# Reading a Nanobody Interface, Swap by Swap

The target is an HTH crp-type domain-containing protein from Betaproteobacteria.

Target sequence: MTDKLRTALVAMEEMALLPAPQRVARRLALMAEGYGQWTDAGRSRRVIALSQEELSLMLALSRQTINQILKDLQARGLLQVHRGEIEVCDLPALRAAGG

Starting nanobody, numbered sequentially rather than by an antibody scheme: QVKLQQSGGGLVQPGGSLRLSCAASESVSNVEAMGWYRQAPGNQRELVATINSSGRLNYADSVKGRFTISRDNAKNTVYLQMNNLEPGDTAVYYCNLVVRKGLYDYDHYWGQGTQVTVSS

Predicted starting complex, target first:
């Protein structure tokens, strides 16, 4: 009992200490795994309906920091940022960026 | 430092085609991705297309089926072939190079911009 609790606390502390880009990628990958793909005019999409403010609050990061990280992930081809949503373009790579 | 030199662009009628090129000044190791962005007056810079180190291509919805991104590693050059151009494609187009410097450390380099104008 005590050893398992200590192990969980260390894991939680390590997650809190992860670099912000990794934390964002990890959270988005987890959310995307819960969504099915959608077909819109004959194409598949994996979309997270999430505002940057919501993501900012979830991770305790400023909106400016969230925006910069999302732009980096987009430039790397892992996702696309749209108004009020985030489209995941490469879930395996996004999962890897999350560690 | 790496410099990106863009070429191509210009004035074209609706339905026309243009090809943009973007060459790095030197060979670059650890290229994570290259891409094209555009900015119309009064708007934020928006994604057009990316090609990453694994060869995966991503396109903005507004250009899918009309634009094609490609890369020539031997020439350190990325291209954007733009077909069936529409007035809404009018913008300054910027190329982007993403270089991995560390596990979570990426540098971005931007070209100088190339004007594309679609007008009758």
């Amino acid at each position: 009992m005590t050893d398992k609790l200590r192990t969980a606390l260390v894991a939680m502390e390590e997650m809190a200490l992860l670099p912000a880009p990794q934390r964002v990628a990890r959270r988005l990958a987890l959310m995307a795994e819960g969504y099915g793909q959608w077909t819109d005019a004959g194409r598949s999409r994996r979309v997270i309906a999430l505002s940057q403010e919501e993501l900012s609050l979830m991770l305790a990061l400023s909106r400016q920091t969230i925006n910069q990280i999302l732009k980096d992930l987009q430039a790397r081809g892992l996702l696309q940022v749209h108004r009020g949503e985030i489209e995941v373009c490469d879930l395996p790579a996004l999962r890897a960026a999350g560690g | 430092q790496v410099k990106l030199q863009q070429s191509g662009g210009g004035l074209v009628q609706p339905g026309g085609s243009l090809r943009l090129s973007c060459a790095a000044s030197e060979s670059v190791s650890n290229v994570e991705a290259m891409g094209w962005y555009r900015q119309a007056p009064g708007n934020q810079r928006e994604l057009v297309a990316t090609i990453n180190s694994s060869g995966r291509l991503n396109y903005a919805d507004s250009v899918k089926g009309r634009f094609t991104i490609s890369r020539d590693n031997a020439k350190n050059t990325v291209y954007l072939q733009m077909n069936n151009l529409e007035p809404g494609d009018t913008a300054v187009y910027y190329c982007n190079l993403v270089v991995r410097k560390g596990l979570y450390d990426y540098d971005h380099y931007w070209g100088q911009g190339t004007q594309v104008t679609v007008s009758s």

All structures and binding outcomes here are computed predictions that no experiment has tested.

## CDR2 and CDR3 around target Ala75 and Arg76

Round 1. Up, down, or flat: where does predicted binding go after the binder swaps Thr50→Leu + Tyr106→Gln?

Result: Sharply down. In the parent sequence, the best design so far, binder Thr50 rests against target Ala75, while binder Tyr106 lies against target Arg76 and hydrogen-bonds to it. The variant cannot be placed reliably, so its contacts are unknown. The starting nanobody remains the parent until a variant beats it.

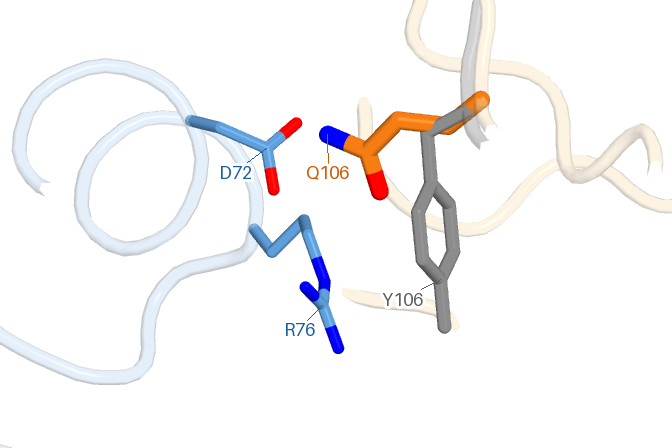
Tyr106→Gln is overlaid on the parent's pose, with the old side chain gray, the new one orange, and target Asp72 and Arg76 blue. These views use one predicted model apiece and draw its polar contacts as dashes; the text follows the consensus of the predictions, so the two can differ.

Round 2. If the binder carried Val98→Ile + Tyr104→Pro, would its predicted binding get stronger?

Result: No, it would weaken greatly. The parent's Val98 touches target Ala75, and its Tyr104 meets target Pro19 and Gln22, hydrogen-bonding to the latter. No dependable pose emerges, possibly because proline constrains the CDR3 backbone.

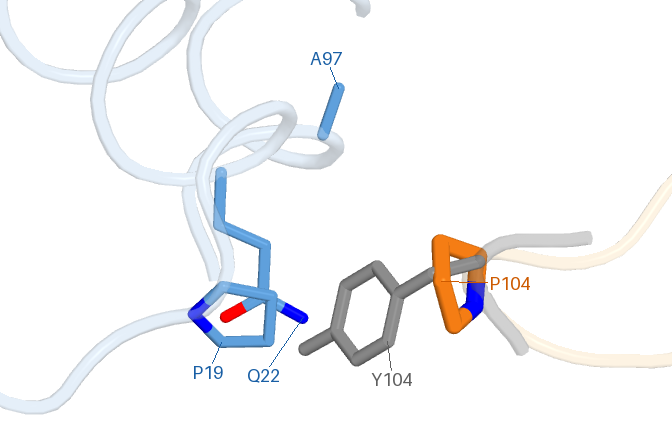
Tyr104→Pro is shown with target Pro19, Gln22 and Ala97.

Round 3. Does Asn52→Tyr + Asn58→Leu weaken the modeled interaction?

Result: Yes, severely, leaving the pose uncertain. Binder Asn58 touches target Cys89 and hydrogen-bonds to the target's Gly77 backbone, a bond leucine's side chain cannot make. Binder Asn52 only grazes target Arg76 and Asp90, and tyrosine may be too bulky there.

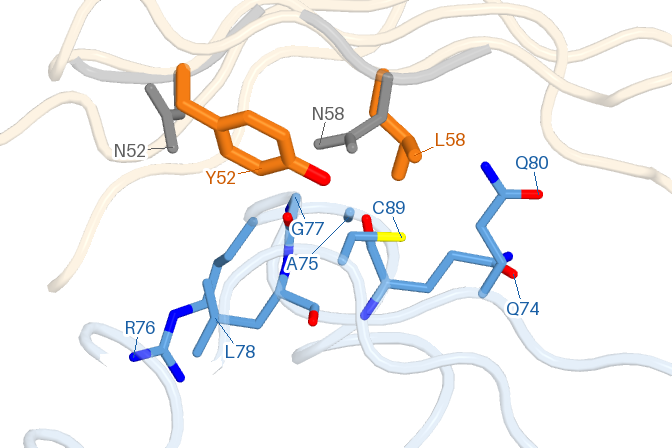
Asn52→Tyr + Asn58→Leu is overlaid on the parent's pose near target Arg76, Gly77 and Cys89.

Round 4. What binding outcome is expected from Thr50→Ser + Tyr106→Asn, relative to the parent sequence?

Result: Likely much impaired, with no reliable placement. Both side chains shrink, which could reduce contact with target Ala75 and Arg76, although their effects cannot be separated.

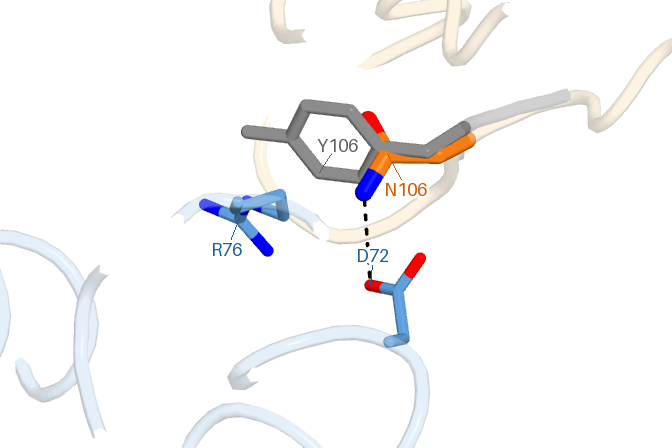
Tyr106→Asn appears beside target Asp72 and Arg76.

Round 5. Is predicted binding up, down, or flat after Thr50→Lys + Val98→Ile?

Result: Far down. Both original binder residues touch target Ala75, whose small nonpolar side chain offers nothing to offset lysine's charge. Crowding or charge burial is plausible, but there is no trustworthy pose to check.

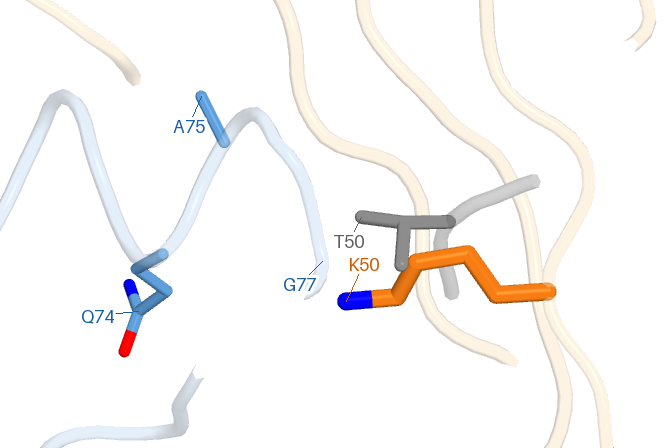
Thr50→Lys is shown with target Gln74, Ala75 and Gly77.

## Contacts with target Asp90, Gln80 and Arg76

Round 6. Would a binder carrying Arg56→Leu + Asn96→Gly be predicted to bind more strongly?

Result: No, far more weakly, and its pose is unresolved. Leucine cannot keep the salt bridge from binder Arg56, in CDR2, to target Asp90. Binder Asn96 hardly reaches target Ala75, but glycine there might loosen CDR3.

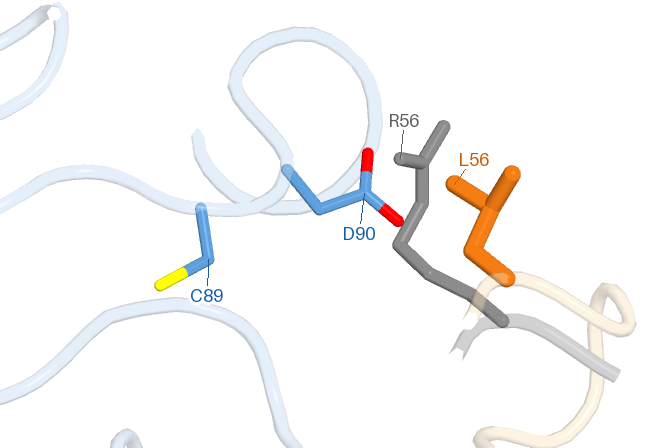
Arg56→Leu appears beside target Cys89 and Asp90.

Round 7. Does Ala33→Arg + Tyr59→Asp weaken the predicted interaction?

Result: Yes, greatly, and no convincing pose forms. Binder Ala33, in CDR1, sits against target Arg76, where another arginine could bring crowding and repulsion. Binder Tyr59 bonds to target Gln80 through its own backbone, so that contact does not explain a side-chain preference.

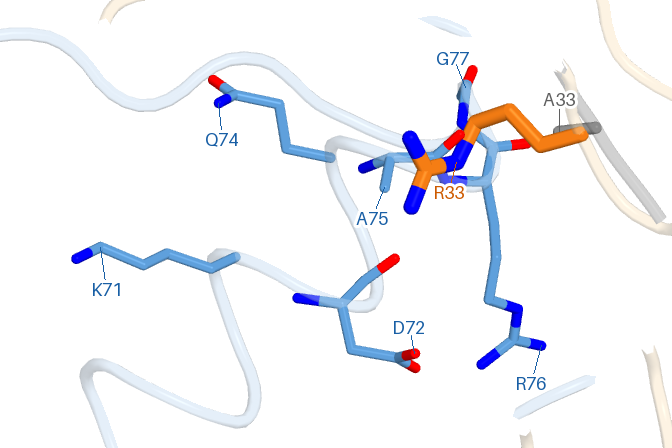
Ala33→Arg is overlaid on the parent's pose near target Asp72, Ala75 and Arg76.

Round 8. How is Tyr59→Arg + Tyr106→Ala expected to bind compared with the parent sequence?

Result: Likely far worse, with its position on the target uncertain. Alanine removes the ring and hydroxyl that binder Tyr106 presents to target Arg76. Binder Arg59 could in principle keep the backbone bond to target Gln80, but may still share the blame.

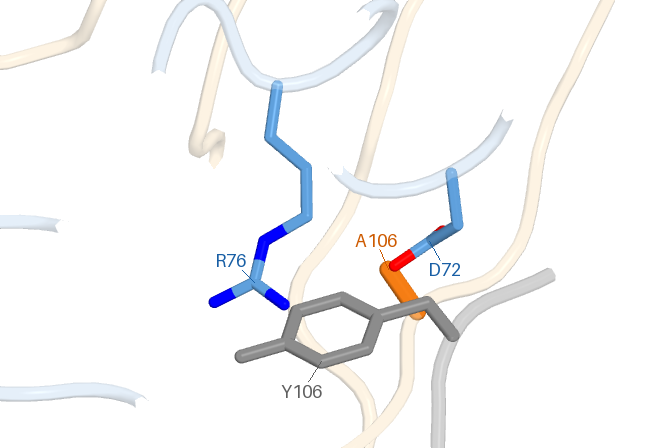
Tyr106→Ala is shown with target Asp72 and Arg76.

Round 9. Up, down, or flat: what happens to computed binding after Arg56→Asn + Asn96→Ile?

Result: Steeply down, without a dependable pose. Short, neutral asparagine gives up the salt bridge to target Asp90 and probably offers little surface in exchange. Binder Asn96 also changes, as in round 6, so position 56 alone cannot be blamed.

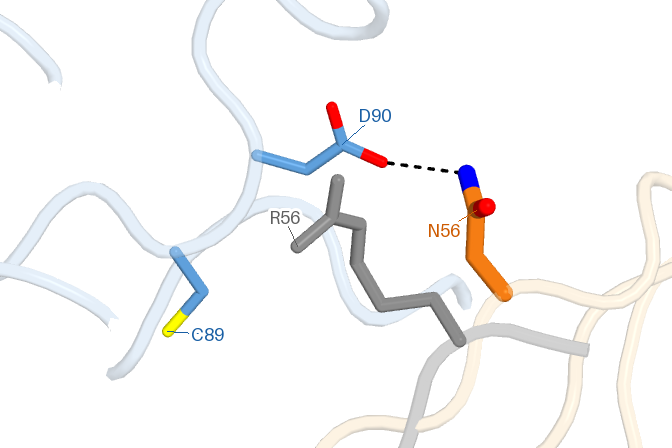
Arg56→Asn appears near target Cys89 and Asp90.

Round 10. If the binder carried Asn52→Arg + Tyr106→Phe, would modeled binding strengthen?

Result: No, it would fall sharply. Phenylalanine keeps the ring but loses the hydroxyl available to target Arg76, and binder Arg52 adds bulk and positive charge near that same residue. With the pose unresolved, either could be responsible.

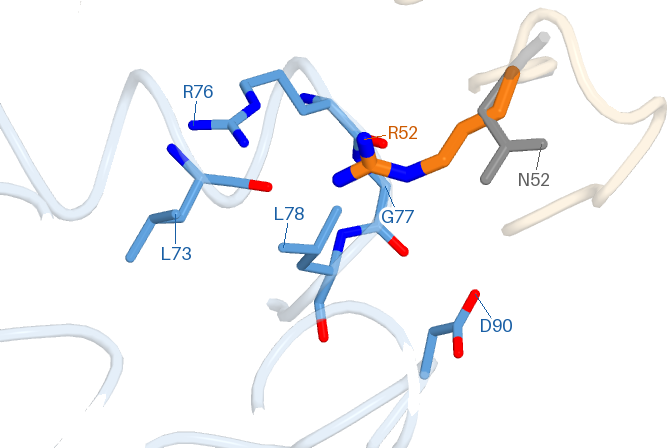
Asn52→Arg is overlaid on the parent's pose near target Arg76, Gly77 and Asp90.

Round 11. Does Asn52→Gln + Tyr106→Lys weaken the computed interaction?

Result: Yes, by a wide margin. Glutamine lengthens a side chain that only brushes the target, while lysine replaces the ring lying against target Arg76. The variant has no reliable placement to show which matters.

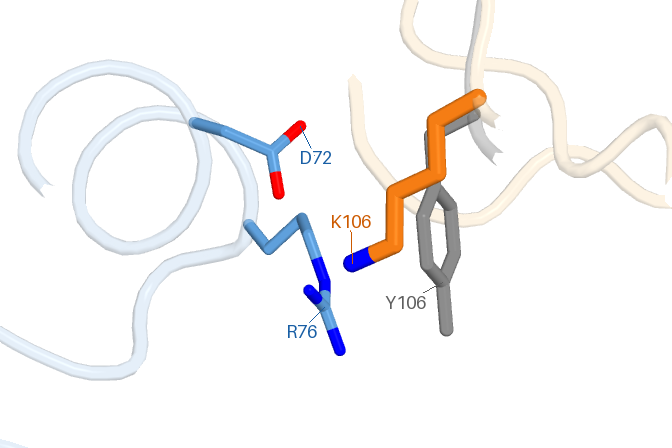
Tyr106→Lys is overlaid on the parent's pose beside target Asp72 and Arg76.

## The target backbone from Gln74 to Gly77

Round 12. What is the expected binding outcome of Asn58→Ser + His108→Ile against the parent sequence?

Result: Likely greatly impaired. Binder Ser58 loses asparagine's hydrogen bond to the target's Gly77 backbone and only skims Gly77, Gln80 and Cys89. In CDR3, Ile108 loses histidine's bond to target Asp72 and scarcely reaches target Ala75, which also loses its contact with binder Thr50.

Elsewhere, binder Glu32 gains a salt bridge to target Arg76, and binder Asn52 gains hydrogen bonds to the target's Gly77 backbone and Asp90. These apparently cannot offset the losses.

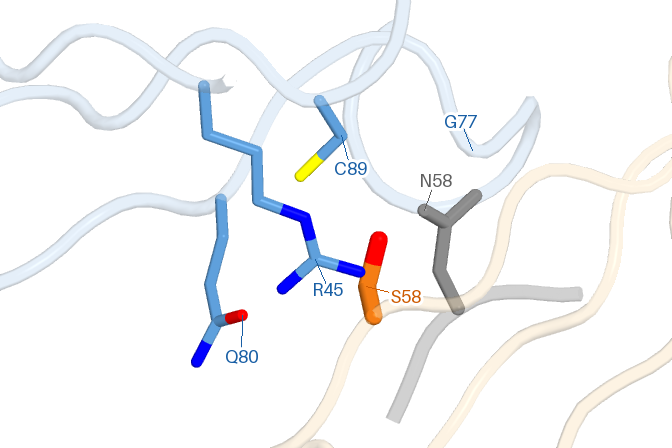
Asn58→Ser is shown with target Arg45, Gly77, Gln80 and Cys89.

Round 13. Does predicted binding go up, down, or stay flat after Thr50→Asn + Leu57→Phe?

Result: Up, and both swaps join the parent sequence. Where binder Thr50 simply touches target Ala75, Asn50 hydrogen-bonds to the target's Gln74 backbone, suggesting that an amide suits this helix end. Neither leucine nor phenylalanine at binder position 57 makes steady target contact, though an indirect contribution is possible.

Binder Glu32 and Asn52 gain the same bonds as in round 12, so those bonds alone do not ensure improvement.

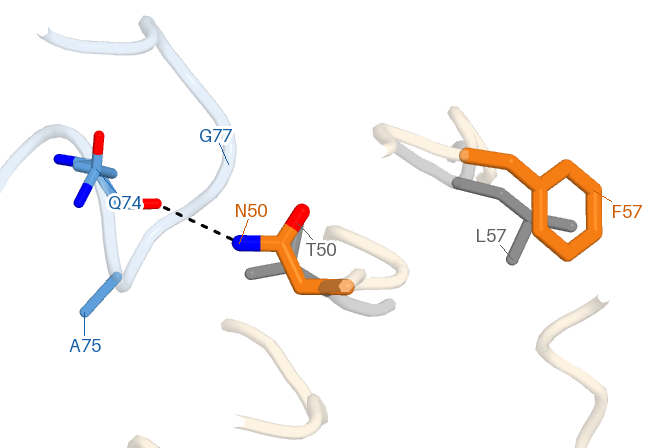
Thr50→Asn + Leu57→Phe appears with target Gln74, Ala75 and Gly77.

## The target's Arg43 loop, Arg76 and Pro19

Round 14. If the binder carried Arg56→Trp + Tyr106→Arg, would predicted binding get stronger?

Result: Yes, and both swaps carry forward. Binder Trp56 trades the salt bridge for packing against target Arg43, Arg45, Cys89 and Asp90. Its broad ring may span these loops in a way leucine and asparagine cannot. Nearby, the backbones of binder Ser54 and Phe57 gain hydrogen bonds to target Arg43 and Arg45, respectively, and binder Asn58 switches its bond from target Gly77 to Arg45. Packing is lost between binder Glu32 and target Arg76, and between binder Leu47 and target Gln80.

Binder Arg106 still lies against target Arg76, but loses tyrosine's hydrogen bond and brings like charges together. It may be merely tolerated, since neither swap is tested alone.

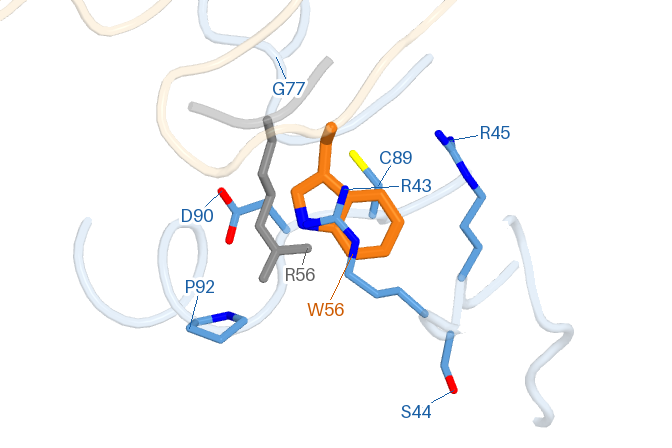
Arg56→Trp is shown among target Arg43, Arg45, Cys89 and Asp90.

Round 15. Does Tyr59→Asp + Arg106→Lys weaken the modeled interaction?

Result: Yes, drastically, so the parent sequence stands. No trustworthy pose remains. Lysine keeps the charge but lacks the flat group that arginine or tyrosine can lay against target Arg76. Replacing binder Tyr59 again accompanies a large predicted loss, which its backbone bond to target Gln80 does not explain.

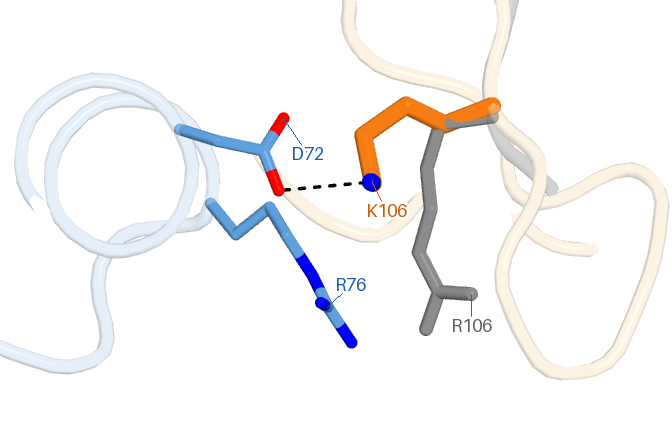
Arg106→Lys appears beside target Asp72 and Arg76.

Round 16. What binding outcome is expected from Phe57→Ile + Tyr104→Leu, relative to the parent sequence?

Result: Likely improved, and both swaps are kept. Binder Ile57 preserves the backbone bond to target Arg45. In this parent, Tyr104 touches and hydrogen-bonds to target Gln22; Leu104 gives up the bond but nestles against both target Pro19 and Gln22. A better nonpolar fit is plausible, although isoleucine may also contribute.

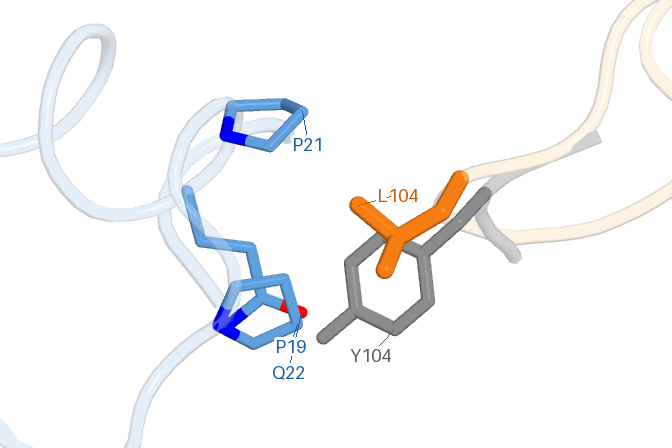
Tyr104→Leu is shown with target Pro19, Pro21 and Gln22.

## The whole interface

The best design carries Thr50→Asn + Arg56→Trp + Leu57→Ile + Tyr104→Leu + Tyr106→Arg. It has a confidently modeled interface and is predicted to bind far better than the starting nanobody.

Final sequence: QVKLQQSGGGLVQPGGSLRLSCAASESVSNVEAMGWYRQAPGNQRELVANINSSGWINYADSVKGRFTISRDNAKNTVYLQMNNLEPGDTAVYYCNLVVRKGLLDRDHYWGQGTQVTVSS

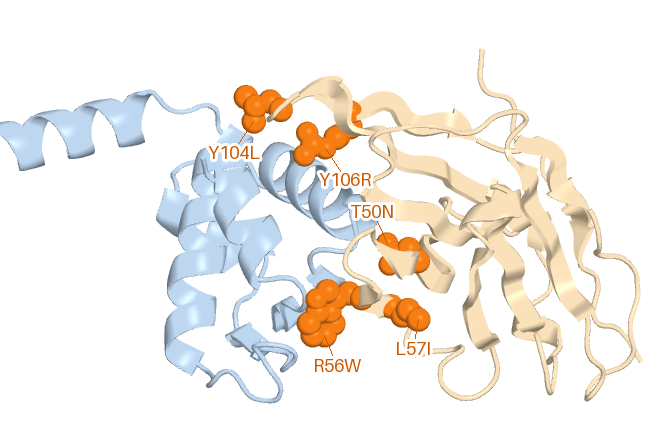
The final complex shows the target in pale blue and the binder in pale orange, with side chains that differ from the start as orange spheres.

The predictions favor an interface carried largely by CDR2. A broad aromatic at binder position 56 covers the target's Arg43, Arg45, Cys89 and Asp90. Compact polar side chains supply hydrogen bonds: binder Asn50 to the target's Gln74 and Ala75 backbone, Asn52 to target Gly77 and Asp90, Ser54 to target Asp90, and Asn58 to target Arg45. Binder positions 54, 57 and 59 add backbone bonds, while in the framework Leu47 touches target Gln74 and Asp61 bonds to target His82.

Around target Arg76, the favored binder offers acidic Glu32, small Ala33, and arginine or tyrosine at 106. Its nonpolar Val98 meets target Ala75, and its Leu104 meets target Pro19 and Gln22.

The predictions discourage leucine, serine or lysine at binder position 50, larger residues at 52, leucine or asparagine at 56, arginine at 33, isoleucine at 98 and proline at 104. The tested replacements of binder Asn58, Tyr59, Asn96 and His108 also fare poorly. Because every swap comes paired with another, each of these single-position preferences remains an inference.